The binder covers a patch of helices and an adjoining loop on the flavodoxin-like domain of coenzyme F420H(2) oxidase from Methanothermobacter thermautotrophicus, where acidic side chains lie among exposed hydrophobic ones.

Target sequence: VTVIYDTMHHSTAMMAHAIAEGAMSEGADVRVYYLHEDDRSEIVKDILDSHAIALGAPAIYDEPYPSVGDLLMYLRGLKFNRTGQRRAMVFGSMGGRGGATGTMQKLLADAGFDVMEADEIYYVPNNEELDACFEAGRRLA

The starting minibinder, 66 residues long: SAAEEAERAKREFLRIAEEFIEESGTLTPGRVERLVEAAGKKPRKAAKFYENMAERYRKRLKKLRQ

Here is the predicted structure of the unmutated complex.
């Protein structure tokens, strides 16, 4: 399982780590990448080697966060996973309009992923929301 | 023994988690309790789970201190 996120503060990172911990509780090997700091080539390599990914971004706009958008365009260009055997989920801090999460799900589907239900929170996640992220990570594994 | 390995791994994880809580605002004692509870539900996998968490928090703590 590969968890990739970008964020401007801690909220999306907290979700990413909760998802990763849920997947680890099921015995999965998990790598968590912070897209701003980590190597794009290593991230893509791990995505290609993973049965499932989780992709997270802050919901600043109705469009995907720029670094996440760049990654999604790259994955679409590779056209891997066209059989839909790899699963993907989206997570992030969202406004109430269904903006960037829906766009990210569409782009992942275009890249050939079997896209799962998104986890959304508003602002800083509470303990119940982090429990939901943990459970989603368990299902993703 | 597997039980001894899990207990050692738990202690190491808790030691590192405490340091991370003190230096970062992104982990709480309540969250740590939930992770311990989750490990207890799968005793045969607990040692590996704690080992992986300790390694990840150790790396995160190292980056935080740089």
């Amino acid at each position: 399982v590969t968890v990739i996120y970008d964020t401007m503060h801690h909220s999306t990172a907290m979700m990413a780590h909760a998802i990763a911990e849920g997947a680890m509780s099921e015995g999965a090997d998990v790598r968590v990448y912070y897209l701003h700091e980590d190597d794009r080539s290593e991230i893509v390599k791990d995505i290609l080697d993973s049965h499932a990914i989780a992709l997270g971004a802050p919901a600043i706009y109705d469009e995907p966060y720029p670094s996440v958008g760049d990654l999604l365009m790259y994955l679409r260009g590779l056209k891997f996973n066209r059989t839909g055997q790899r699963r993907a989920m989206v997570f992030g801090s969202m406004g109430g309009r269904g903006g960037a999460t829906g766009t990210m799900q569409k782009l992942l589907a275009d890249a050939g992923f079997d896209v799962m239900e998104a986890d959304e929170i508003y602002y800083v996640p509470n303990n119940e929301e982090l429990d939901a992220c943990f459970e989603a990570g368990r299902r993703l594994a | 023994s597997a039980a001894e390995e899990a207990e050692r791994a738990k202690r190491e994880f808790l030691r590192i988690a405490e340091e991370f809580i003190e230096e970062s605002g992104t982990l709480t004692p309540g969250r740590v309790e939930r992770l311990v509870e989750a490990a207890g539900k799968k005793p045969r996998k607990a040692a590996k789970f704690y080992e992986n968490m300790a390694e990840r928090y150790r790396k995160r703590l190292k980056k935080l201190r740089q």

One target helix presents H17, E21, M24, S25 and E26, then leads into the G27–D29 loop. Another presents L130, D131, F134 and E135. All structures and effects described here come from computation rather than experiment. Each step makes replacements in the parent sequence, the best binder so far.

## Step 1: N52Q

N52Q, in helix 3, leaves predicted affinity about the same. Where asparagine only grazes target M24, the longer glutamine rests against it and hydrogen-bonds to the backbone of target A28. The added contacts bring no clear benefit, so the parent sequence stays.

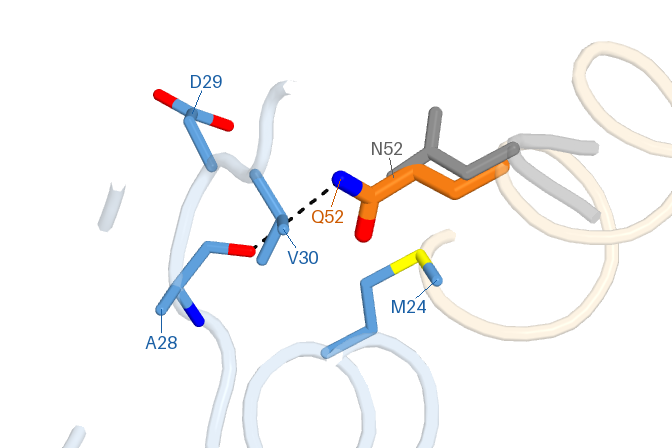
N52Q beside target M24, A28, D29 and V30, with the old side chain gray, the new one orange and target residues blue. In every panel, a dashed line is a polar contact in that particular model; the description keeps to bonds found in a majority of the models.

## Step 2: K45L, F49E, Y57K

With K45L, F49E and Y57K in helix 3, the design is predicted to bind worse and is dropped. Binder K45 has no stable partner in the parent sequence, but F49 covers target M24 and S25, and Y57 hydrogen-bonds to target E21. The variant cannot be placed reliably, plausibly because both aromatic contacts are removed.

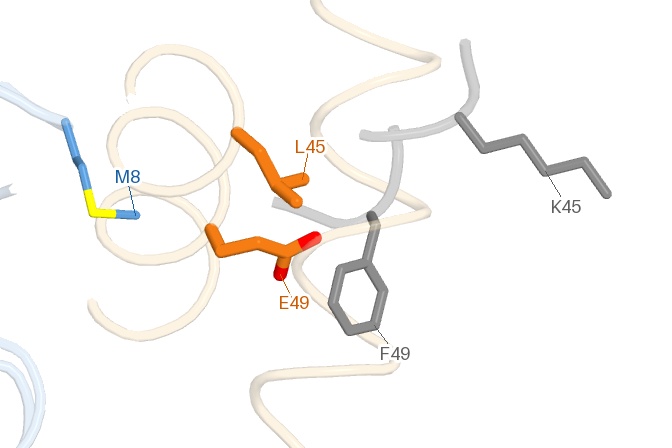
F49E and K45L with target M8, the old binder overlaid on the new pose.

## Step 3: M53R

The helix 3 replacement M53R is expected to reduce affinity and is not kept. Methionine lies against target M24, a nonpolar contact that a charged arginine probably suits poorly. No dependable binding arrangement emerges to confirm this.

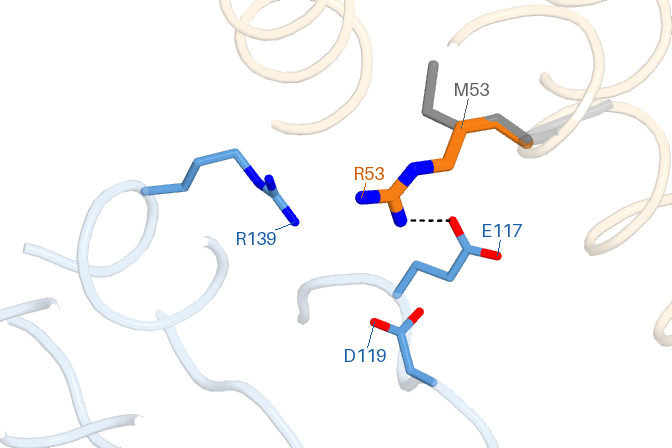
M53R with target E117, D119 and R139, the old binder overlaid on the new pose.

## Step 4: V36I, K42N, F49V

Combining V36I, K42N and F49V gives worse predicted binding, and the parent sequence stands. Binder V36, in helix 2, makes no lasting target contact. The other replacements remove loop residue K42's salt bridge to target E26 and shrink the side chain covering target M24 and S25. Either could matter, but the variant's placement is uncertain.

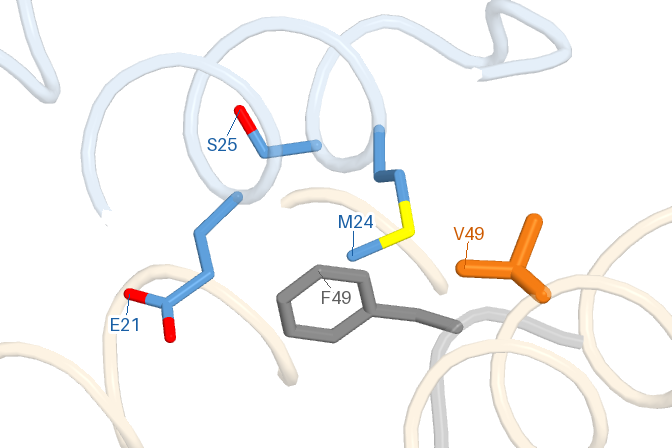
F49V with target E21, M24 and S25.

## Step 5: N52Q, M53I, R56S

Together, N52Q, M53I and R56S in helix 3 are expected to enhance affinity greatly, and all enter the parent sequence. Binder Q52 meets target M24 and hydrogen-bonds to the target backbone at A28 and V30. Position 53 shifts its packing from target M24 to E21, while serine at 56 gives up arginine's hydrogen bond to target H17 and contact with M24. Binder K48 gains bonds to target G27 and D29.

Since N52Q alone changes little, the gain seems to need at least one of the others. Shorter side chains may let helix 3 settle more closely.

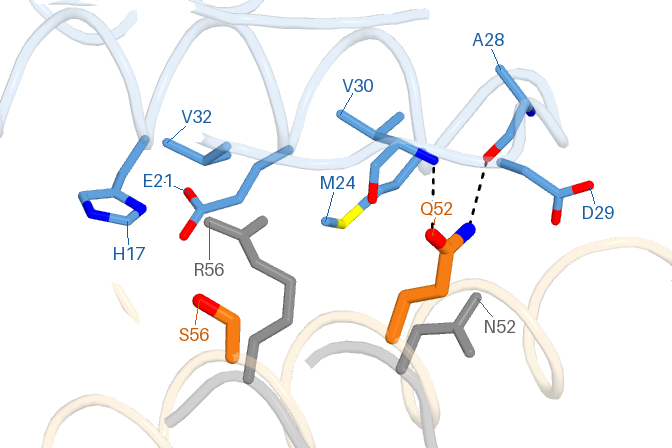
R56S and N52Q with target H17, E21, M24, A28, D29, V30 and V32.

## Step 6: F49I

Predicted binding is essentially unchanged by F49I, which is set aside. The smaller isoleucine keeps target S25 but exchanges M24 for G27. The binder's T26 and T28 gain packing while its L35 loses target E21, so the changes may cancel.

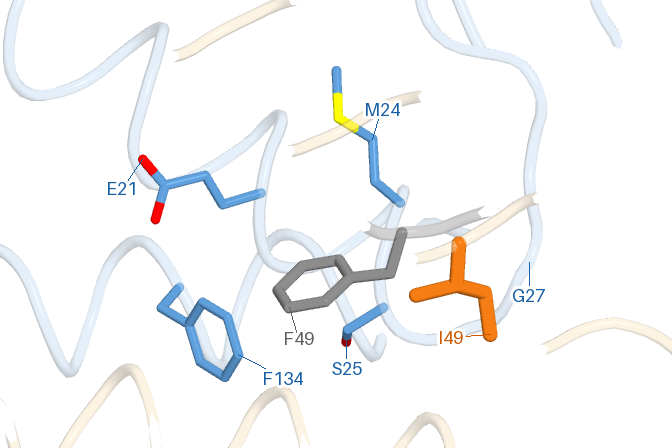
F49I with target E21, M24, S25, G27 and F134.

## Step 7: L35I

With L35I in helix 2, the binder is predicted to bind worse, so leucine stays. Leucine spans target E21 and F134. Isoleucine, which branches nearer the backbone, only brushes E21 and loses F134, a likely cost in this parent sequence.

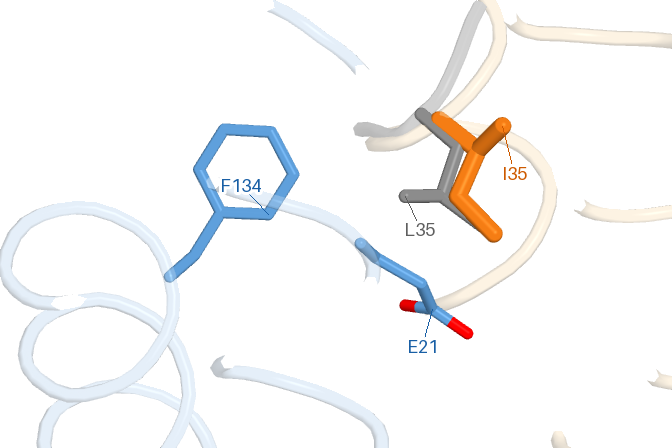
L35I with target E21 and F134.

## Step 8: K45T, Q52M

The helix 3 pair K45T and Q52M is expected to reduce affinity sharply and is discarded. In the parent sequence, K45 hydrogen-bonds to the target backbone at E26, and Q52 does so at A28 and V30. Threonine has less reach and methionine lacks an amide, which may explain why no trustworthy complex is modelled. Their separate effects are unknown.

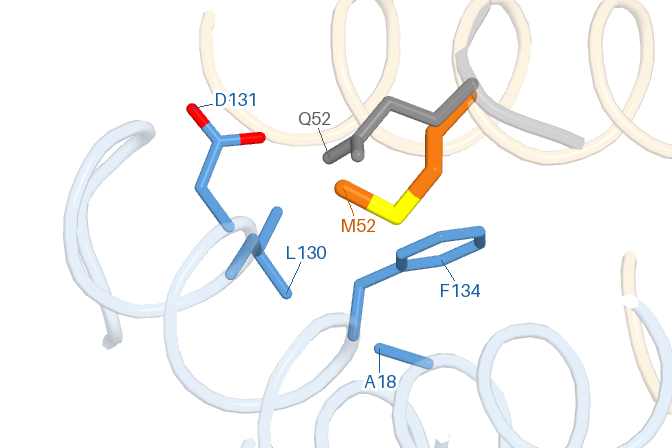
Q52M with target A18, L130, D131 and F134, the old binder overlaid on the new pose.

## Step 9: R34K, F49I

A variant carrying R34K and F49I is predicted to bind better and becomes the parent sequence. In helix 2, arginine at 34 pairs with target D131, whereas lysine pairs with E135 and lies against F134. Lysine suits such a spot because its charge sits at the end of a nonpolar stem. Binder I49 again contacts target S25 and G27. As F49I alone is neutral, R34K probably supplies the gain, at least alongside I49.

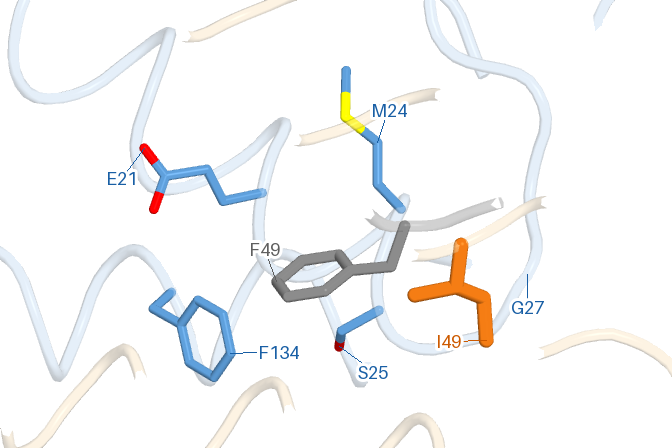
F49I near target E21, M24, S25, G27 and F134.

## Step 10: L35I

In this parent sequence, L35I is expected to enhance affinity and is carried forward. Both side chains touch target F134. Elsewhere, binder K42 gains a hydrogen bond to the backbone of target E26, and binder R31 loses its salt bridge to target E21. These contacts do not fully explain the reversal from step 7, although leucine has already lost target E21 here and may have less to give up.

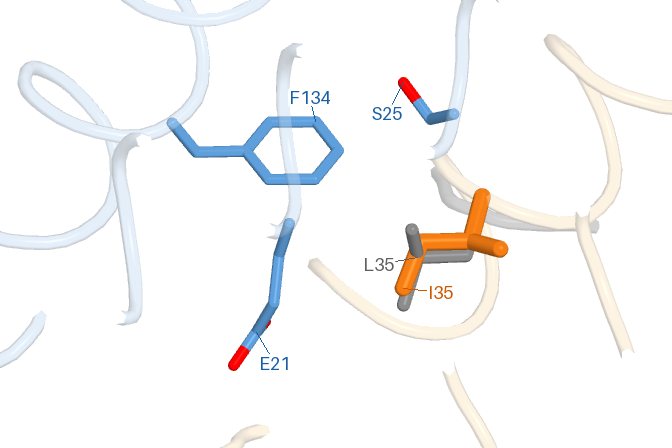
L35I with target E21, S25 and F134.

## Step 11: I49F, I53M

Restoring two starting residues through I49F and I53M worsens predicted binding, so both isoleucines remain. Phenylalanine trades target G27 for M24, and methionine touches target E21 as well as M24, the current partner of binder I53. The binder's T26, T28 and R31 lose packing on target L130, N127 and F134, respectively. The longer side chains may therefore disturb the fit across the interface.

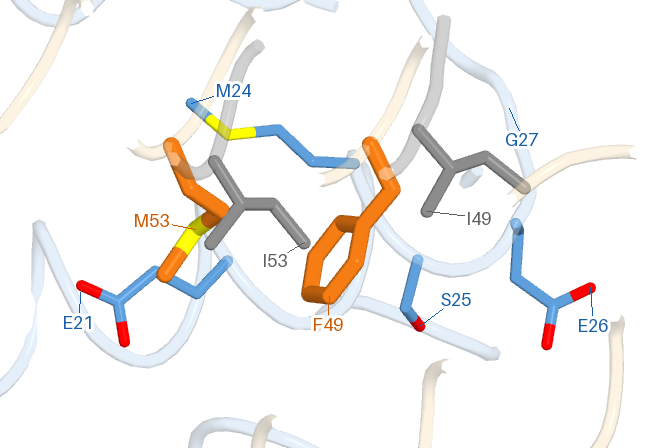
I49F and I53M with target E21, M24, S25, E26 and G27.

## Step 12: I16K, K42N

I16K with K42N makes no appreciable difference to expected affinity, and neither is adopted. Position 16, in helix 1, has no steady partner either way. Asparagine at 42 surrenders lysine's salt bridge, hydrogen bond and packing with target E26. Those contacts appear dispensable here, perhaps offset by new packing of binder K45 and K48 on the target loop.

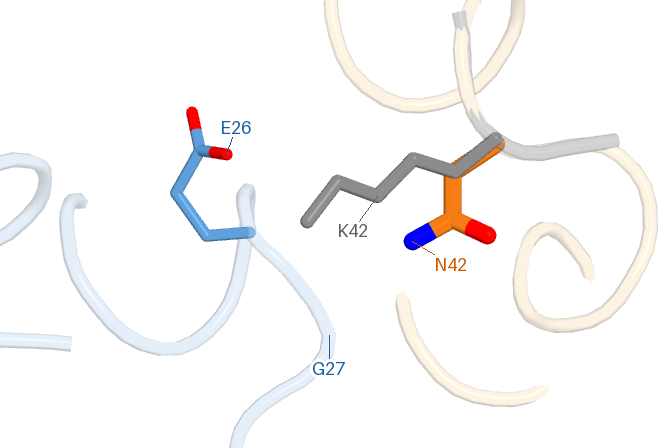
K42N with target E26 and G27.

## Step 13: T28Y, R31L, K48F

The replacements T28Y, R31L and K48F are expected to reduce affinity and are left out. The loop tyrosine adds packing on target L130 and D131 and hydrogen-bonds to the latter. However, the salt bridges from binder R31 to target D131 and from binder K48 to target D29 disappear. Extra packing seems a poor substitute for charge pairing here, though no replacement is tested alone.

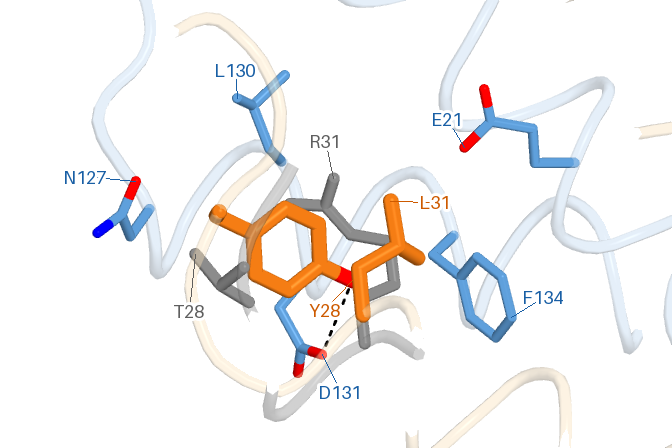
R31L and T28Y with target E21, N127, L130, D131 and F134.

## Step 14: T26L, R31V, R60T

With T26L, R31V and R60T, the design is predicted to bind far worse, and the parent sequence is retained. The binder shifts, its loop residue 26 leaving target L130 to lie along H10, A13, M14 and H17. Valine at 31 keeps target F134 but cannot pair with D131, and threonine at 60 loses arginine's salt bridge to target E21. Both the lost charges and the shift may contribute.

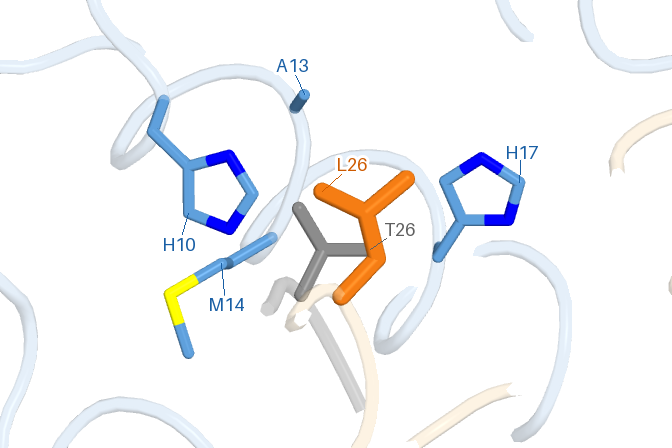
T26L with target H10, A13, M14 and H17, the old binder overlaid on the new pose.

## What the predictions favor

The best design is that of step 10: SAAEEAERAKREFLRIAEEFIEESGTLTPGRVEKIVEAAGKKPRKAAKIYEQIAESYRKRLKKLRQ

It carries R34K, L35I, F49I, N52Q, M53I and R56S, and is predicted to bind far better than the start, with moderate confidence in the modelled interface.

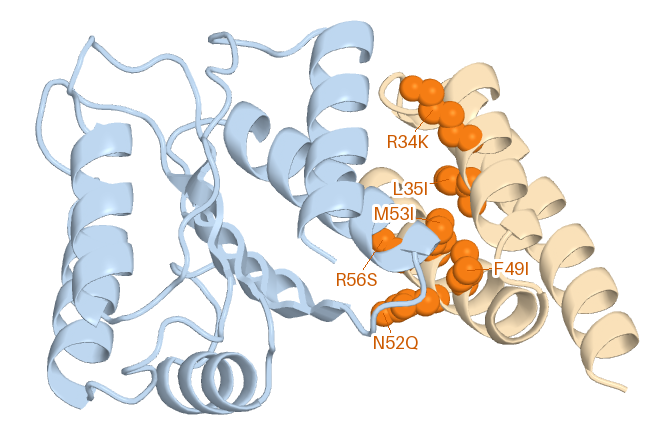
The final complex, target pale blue and binder pale orange, with side chains that differ from the start as orange spheres.

The predictions favor positive side chains facing the target's acids: binder R31, K34, K48 and R60 pair with target D131, E135, D29 and E21, respectively. Between these, they favor compact hydrophobic residues, with binder I35 on target F134, I49 on S25 and G27, and I53 on M24. The preference for I35 appears only with K34 and I49 present. On helix 3, the favored combination also includes an amide at 52 to bond with the target backbone, a small residue at 56 and tyrosine at 57 against target E21.

Although much of the evidence comes from combined replacements, the predictions argue against charge at binder positions 49 or 53, against losing the amide at 52, and against exchanging the basic residues at 31, 48 and 60 for neutral ones.